Shaping a minibinder for adenylate kinase

How does a small protein cover a greasy patch surrounded by charge? This site on adenylate kinase from Candidatus Woesearchaeota presents isoleucine and phenylalanine side chains among glutamates, aspartates, lysines and arginines. A binder must shield the nonpolar surface from water without stranding charged groups that lack a partner.

Target sequence: MKTYPDTFRVYCITGTPGTGKTEVAKALSGLLGVPFFGMVDLEVQGLEAAGFDQERACKVIDEDIFAAAALALAEHKRSEGCSGVIIESHMAHYLPENKVFCCIVLHCELPELKKRLTKRGYPEEKVRENLQAEIFDICGQEAIEAGHRCLEQDTSKTTAKQAATAIFEALKGIPKRTVR

Starting binder, 65 residues: MSERLREQFVKNAKKGRGDLEDFSELVDWLDDNPEESEEAIESNPEKQEKLERGYERTRERFKRI

Here is the predicted structure of the unmutated complex.
């Protein structure tokens, strides 16, 4: 089992839909000088659904298949000479802990999150399910259970740039990984 | 059940009550036991089981895009 050398870092940004993952990833990408990738980018690379949820009319994504696709993308970017990548998804914390420099968990207060999800045009049931996921802290709980070194960032009252700047400064305090 | 799960649930549930219809009974119980809500859940196996089932159901649904 092998970590990346410190010259290449994978950053995960996870959080409930509506917490600002894509906009924070974009801003942080500029600060770190590394590309960022979301679920759409992984689908272009061949990520396939494990099944279909008839009740919710949506795809089901297998965690292991997601992690393998994300790591394949990361390795491709490493071979191109990038110094790292940002993977942003509500599933990003499923990447193996030993491959991830830091897992960033975005949070958003429930009234603001509801407003954002409603503005996206999500049906009421989907808004409710995502609010429930934030209430249970699914992304944060799973990231900690997986052993990730986590940074938590609330985006309720910040711009994406402000949040990314705070994350960028906090990353300076994360110890380098040693190769084992 | 982890201390973090209890803590985060209690903190967030009171703000999101109308959006937790599946857990209205648990939310009402938390309102009736405002002091030491985390400890009250910790000492109540039935409430812990309900919370854990809700967490697992939410987690399974949340994997979908």
């Amino acid at each position: 089992m092998k970590t990346y050398p410190d010259t290449f870092r994978v950053y995960c940004i996870t959080g409930t839909p509506g917490t600002g993952k894509t906009e924070v990833a974009k801003a942080l990408s500029g600060l770190l000088g590394v590309p960022f990738f979301g679920m759409v980018d992984l689908e272009v690379q061949g990520l396939e659904a494990a099944g279909f949820d008839q009740e919710r009319a949506c795809k089901v994504i297998d965690e292991d298949i997601f992690a393998a696709a994300a790591l394949a993308l990361a390795e491709h970017k490493r071979s191109e000479g990038c110094s790292g990548v940002i993977i942003e998804s509500h599933m990003a914390h499923y990447l193996p802990e030993n491959k991830v420099f830091c897992c960033i968990v975005l949070h958003c207060e429930l009234p603001e999150l509801k407003k954002r999800l409603t503005k996206r045009g999500y049906p009421e049931e989907k808004v409710r399910e995502n609010l429930q996921a934030e209430i249970f802290d699914i992304c944060g709980q799973e990231a900690i259970e997986a052993g990730h070194r986590c940074l938590e960032q609330d985006t309720s009252k910040t711009t994406a740039k402000q949040a990314a700047t705070a994350i960028f400064e906090a990353l300076k305090g994360i110890p380098k990984r040693t190769v084992r | 059940m982890s201390e973090r799960l209890r803590e985060q649930f209690v903190k967030n549930a009171k703000k999101g009550r109308g959006d937790l219809e599946d857990f209205s009974e648990l939310v009402d119980w938390l309102d009736d036991n405002p002091e030491e809500s985390e400890e009250a859940i910790e000492s109540n196996p039935e409430k812990q089981e309900k919370l854990e089932r809700g967490y697992e159901r939410t987690r399974e649904r949340f994997k979908r895009i």

All structures and binding outcomes here are computed, and none is measured at the bench. Each step mutates the best design so far, called the reference. Target residues are labelled as such, and all others belong to the binder.

Step 1. Consider N12D in the first helix, where Asn12 hydrogen-bonds to the backbone of target Glu134 and Ile135. Predicted affinity falls relative to the reference. The variant has no reliable bound structure, but a negative charge plausibly suits this backbone poorly, since aspartate cannot donate hydrogen bonds as asparagine does.

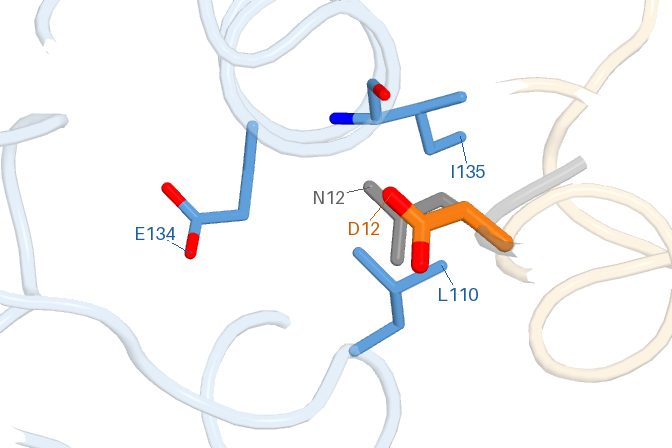
N12D beside target Leu110, Glu134 and Ile135, with the old side chain gray, the new one orange and target residues blue. Each close-up shows one of several predicted models, with close polar atoms joined by dashes; only those that persist from model to model count as bonds in the text.

Step 2. L5V shortens a first-helix leucine that rests against target Gln141. The binder is predicted to be on par with the reference, which stays. Val5 only grazes target Phe136, suggesting that the leucine's contact is dispensable.

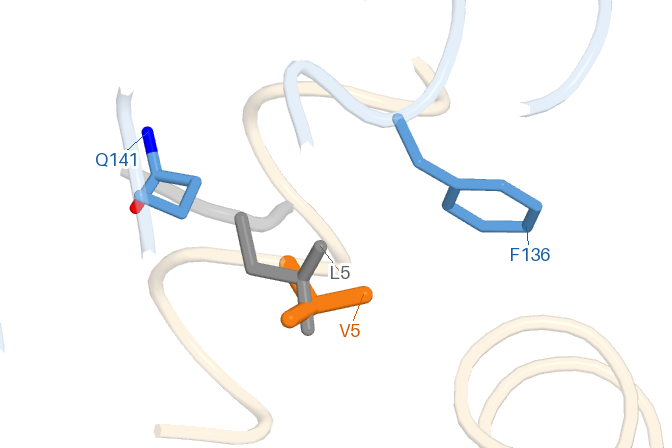
L5V with target Phe136 and Gln141.

Step 3. F9M changes a ring lying against target Ile135 and Phe136, while R64E reverses a tail charge paired with target Asp53. With both in place, the modelled binder underperforms the reference. Its placement is uncertain, and either lost aromatic packing or repulsion from that aspartate could be responsible.

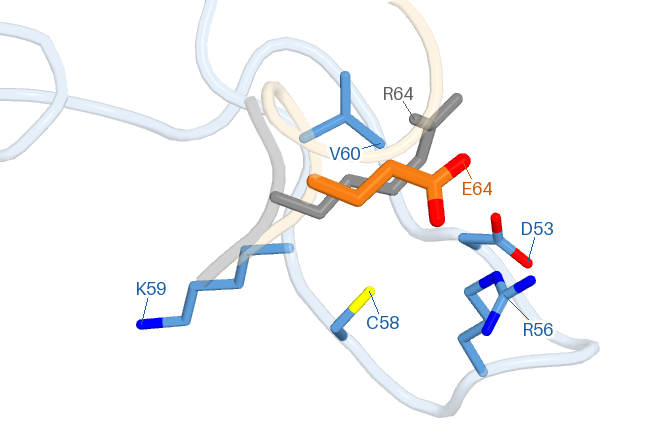
R64E with target Asp53, Arg56, Cys58 and Val60.

Step 4. F9I and Y55L make two aromatic residues aliphatic. Phe9 covers target Ile135 and Phe136, and Tyr55, in the fourth helix, meets target Phe136, Ile138 and Gln141. The complex is predicted to hold less tightly than the reference. No dependable structure emerges, though the smaller side chains may leave the patch poorly covered.

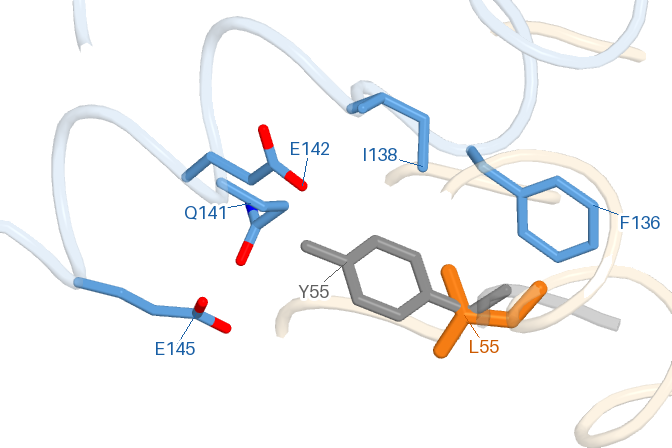
Y55L with target Phe136, Ile138 and Gln141.

Step 5. D22E lengthens a loop residue that brushes target Gln132, and R59N replaces an arginine that lies on target Ile138 and pairs with target Glu142. Once both are made, the binder is expected to grip more loosely than the reference. The new contacts are unresolved. Losing the salt bridge is a plausible cause, but neither mutation is tested alone.

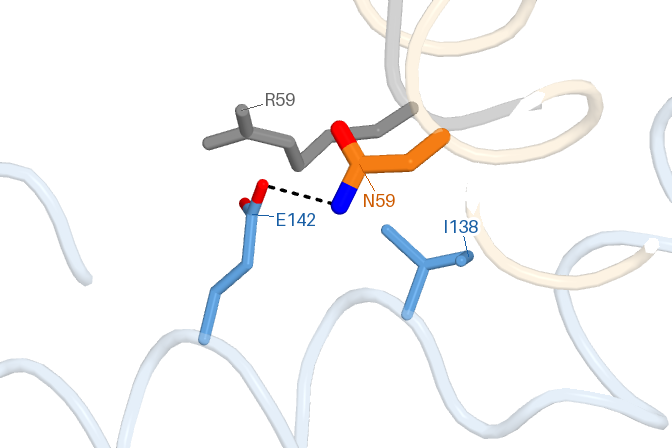
R59N with target Ile138 and Glu142.

Step 6. N12T alters the asparagine bonded to the target backbone, and L51V trims a fourth-helix contact with target Phe136. The variant is predicted to preserve affinity, and the reference stays. Val51 scarcely reaches the ring, while Thr12 keeps a hydrogen bond to the backbone of target Ile135. A neutral donor may be what position 12 needs.

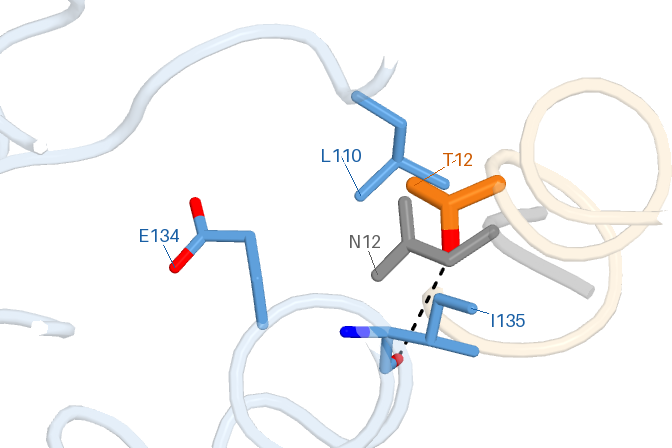
N12T with target Leu110, Glu134 and Ile135.

Step 7. Consider D22Y, which puts a ring at the loop position skimming target Gln132. Computed affinity is about level with the reference, so the mutation is not kept. Tyr22 meets target Lys114 and Leu131 and hydrogen-bonds to target Glu124. Nearby Asp19 and Leu20 lose packing, which may cancel the gain.

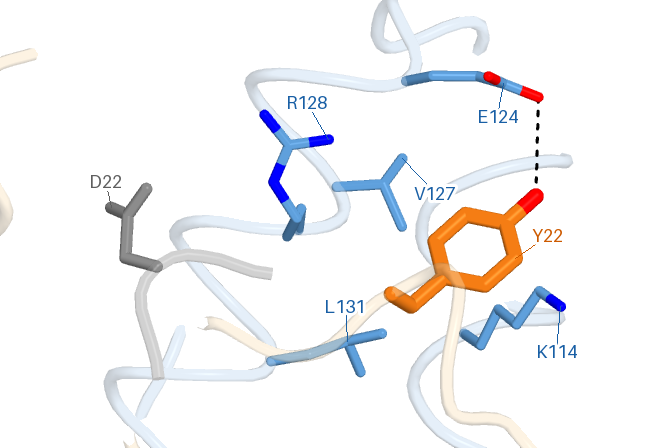
D22Y, with the old binder laid onto the new pose, near target Lys114, Glu124 and Leu131.

Step 8. L5R puts a charge where leucine touches target Gln141, and Y55W enlarges the ring over target Phe136, Ile138 and Gln141. The prediction is tighter binding, and this becomes the reference. Both residues retain those partners, and Arg5 adds a salt bridge to target Glu145. The ion pair, the broader ring or both may help, even though Arg4 loses its own salt bridges.

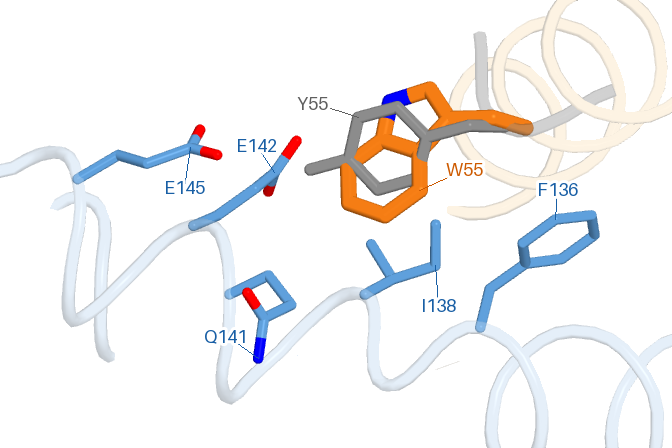
Y55W with target Phe136, Ile138, Gln141 and Glu145.

Step 9. T58A shrinks a fourth-helix threonine now nestled against target Ala133 and Ile138. With alanine in place, the modelled binder matches the reference, which is retained. Ala58 still touches target Ile138, so the threonine hydroxyl seems to contribute little here.

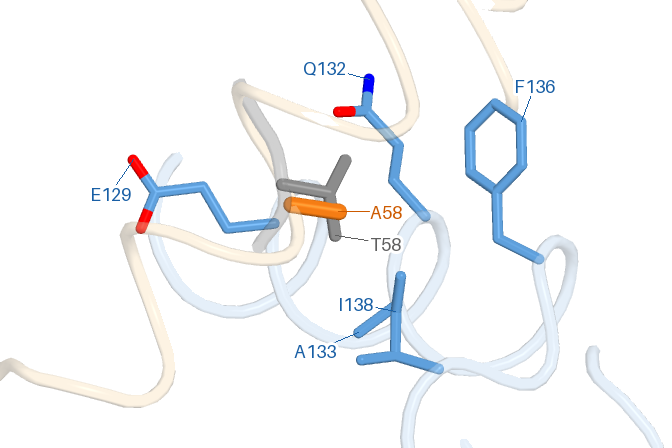
T58A with target Gln132, Ala133, Phe136 and Ile138.

Step 10. F62L replaces a fourth-helix ring lodged among target Pro17, His90, Ala133, Ile138 and Cys139. The complex is computed to bind more tightly and becomes the reference. Leu62 keeps these neighbours except the cysteine, along with a backbone hydrogen bond to target His90, and Thr58 now reaches target Gln132. Leucine may fit the hollow more comfortably than a rigid ring.

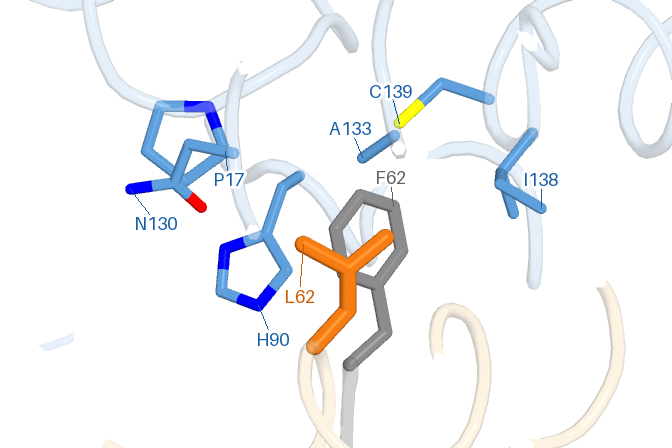
F62L with target Pro17, His90, Ala133, Ile138 and Cys139.

Step 11. D22Y and T58I come together. Asp22 touches target Gln132, and Thr58 touches target Gln132, Ala133 and Ile138. Once both are made, the expected grip is about that of the reference, so neither is kept. Ile58 extends to target Glu129 and Phe136, while Tyr22 just brushes target Arg128. Glu21 loses its salt bridge to that arginine, possibly offsetting the added packing.

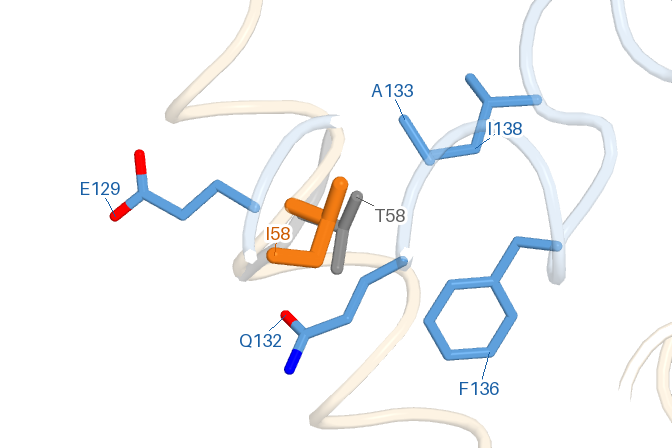
T58I with target Glu129, Gln132, Ala133, Phe136 and Ile138.

Step 12. R61F and K63E change the end of the fourth helix, where Arg61 pairs with target Glu129 and Lys63 with target Glu63. The variant is predicted to lower affinity sharply, and it has no trustworthy bound structure. Removing both positive charges and adding a negative one probably sits badly with these acids, though each mutation's share is unknown.

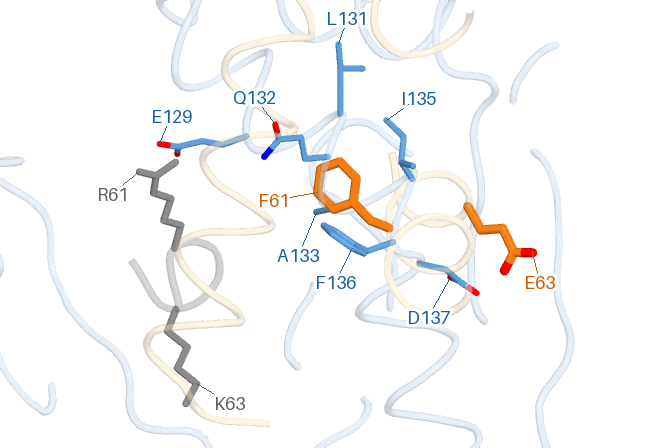
K63E and R61F, with the variant laid onto the earlier design's pose and target Glu129, Gln132, Phe136 and Asp137 drawn.

Step 13. Consider T58Q, a longer polar side chain where threonine meets target Gln132, Ala133 and Ile138. Predicted affinity drops below that of the reference. Gln58 hydrogen-bonds to target Gln132 and reaches target Phe136, but Leu62 loses touch with target Pro17 and Ala133. The extra bulk may unseat that leucine, one helical turn away.

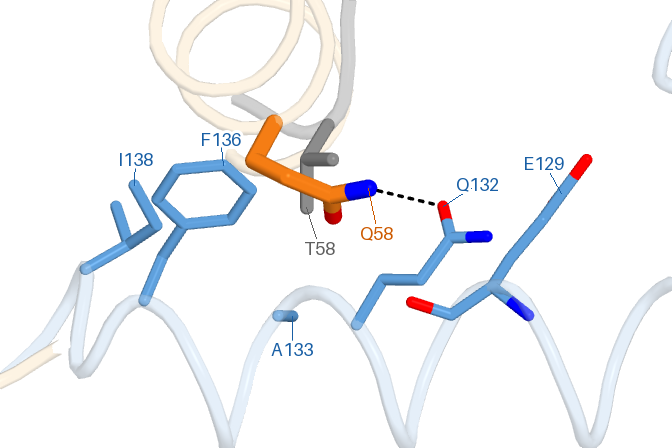
T58Q with target Gln132, Ala133, Phe136 and Ile138.

Step 14. F9Y adds a hydroxyl to the ring on target Ile135 and Phe136, and R64N replaces the arginine touching target Asp53 and Cys58. The binder is predicted to be tighter and becomes the reference. Tyr9 keeps the ring's contacts, while Asn64 retains the cysteine contact and gives up the salt bridge. Elsewhere, Asp19 and Leu20 settle against target Pro111, and Asp22 pairs with target Lys114. This rearrangement may help, but it cannot be assigned to either mutation.

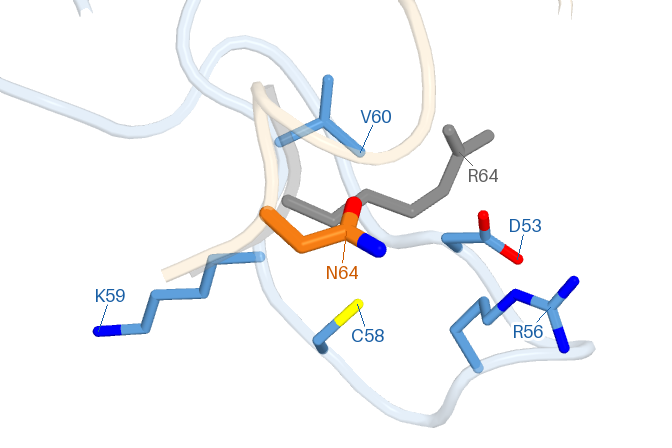
R64N with target Asp53, Arg56, Cys58 and Val60.

Step 15. T58I is made alone, where threonine now contacts target Gln132, Ala133, Phe136 and Ile138. With it in place, the modelled binder falls far short of the reference. Ile58 adds target Glu129, but Asp22 loses its salt bridge, and Phe23 and Leu26 lose some packing. The contacts do not fully explain the contrast with step 11. Tolerance for bulk here may depend on the rest of the binder.

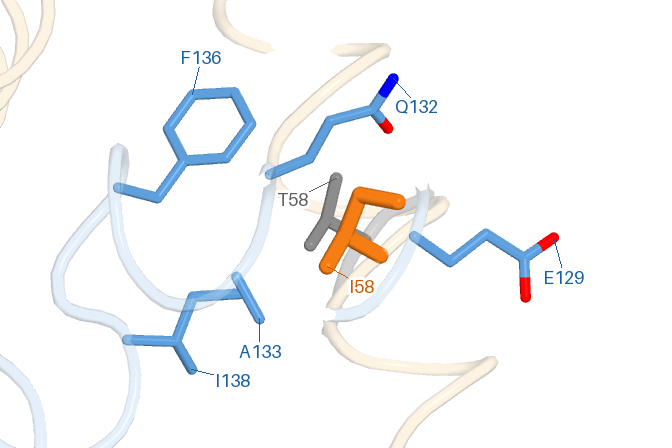
T58I among target Glu129, Gln132, Ala133, Phe136 and Ile138.

Step 16. N64R restores arginine where asparagine touches target Cys58, and I65V shortens the last residue, which lies against target Met39, Lys59 and Ile61. The complex is predicted to hold less tightly than the reference. Arg64 regains the salt bridge to target Asp53, while Val65 keeps its backbone hydrogen bond but loses target Met39. Lost packing may outweigh the ion pair, although the arginine could itself be unfavorable.

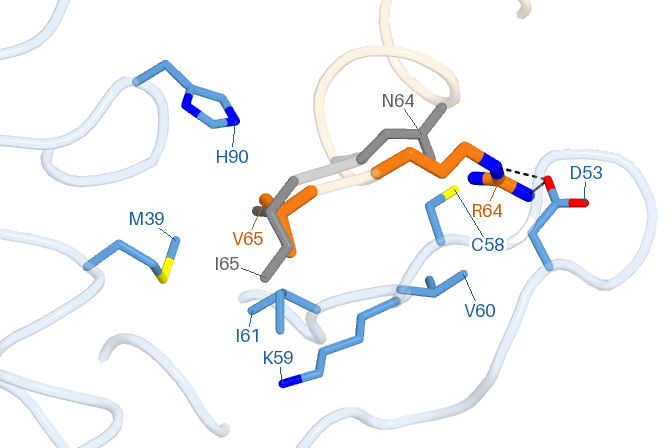
I65V and N64R with target Met39, Asp53, Cys58, Lys59 and Ile61.

Step 17. L26I reshapes a second-helix leucine touching target Arg128, Leu131 and Ile135, and D32E lengthens a loop residue with no lasting target contact. Once both are made, the binder is expected to grip about as tightly as the reference, which stays. Ile26 loses target Ile135, while Trp29 gains a hydrogen bond to target Gln132, perhaps an even trade.

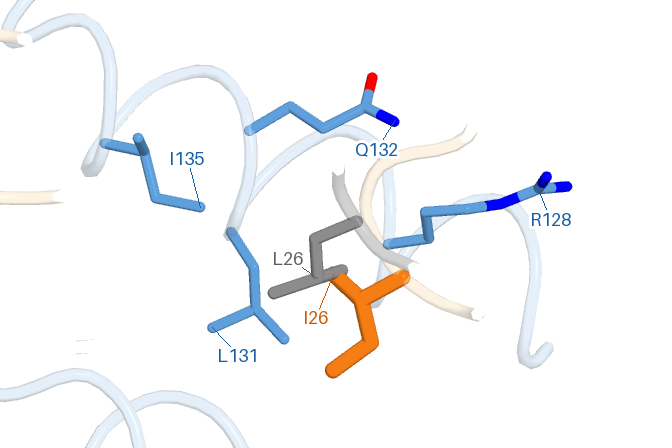
L26I with target Arg128, Leu131, Gln132 and Ile135.

The best design is the one from step 14. It carries L5R, F9Y, Y55W, F62L and R64N, has a confidently modelled interface, and is predicted to bind far better than the starting binder.

Final sequence: MSERRREQYVKNAKKGRGDLEDFSELVDWLDDNPEESEEAIESNPEKQEKLERGWERTRERLKNI

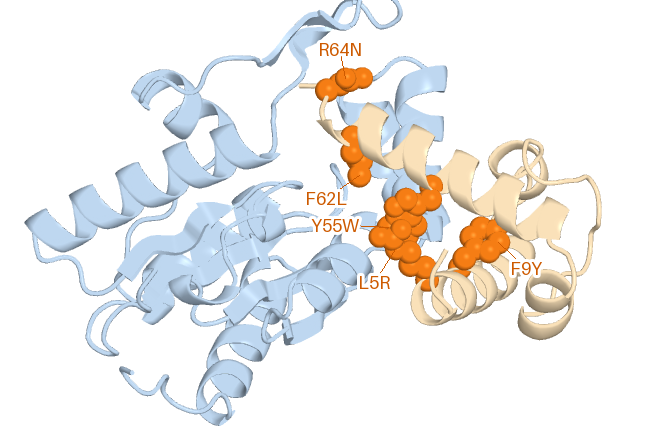
The whole final complex, with the target pale blue, the binder pale orange and side chains that differ from the start as orange spheres.

What does this target want? At the centre, the predictions favor aromatic side chains at binder positions 9 and 55, covering target Ile135, Phe136 and Ile138, although those positions change only alongside other mutations. The clearest single gain is leucine at 62, in the hollow by target Pro17 and His90. Position 58 is safest small, as threonine or alanine, and position 12 suits a neutral hydrogen-bond donor such as asparagine or threonine.

Around the edge, the favored design sets positive charges against acids: Arg5 with target Glu145, Arg59 with target Glu142, Arg61 with target Glu129 and Lys63 with target Glu63. Its tail makes backbone hydrogen bonds to the target and places Ile65 against target Met39, with no need for a salt bridge at 64.

The predictions argue against aspartate at 12 and bulk at 58. Less directly, through paired mutations, they also argue against removing the central rings, stripping the positive charges from the fourth helix, or putting acids at 63 and 64. A side chain that gains contacts of its own can still cost the binder more elsewhere, so each mutation is best judged across the whole interface.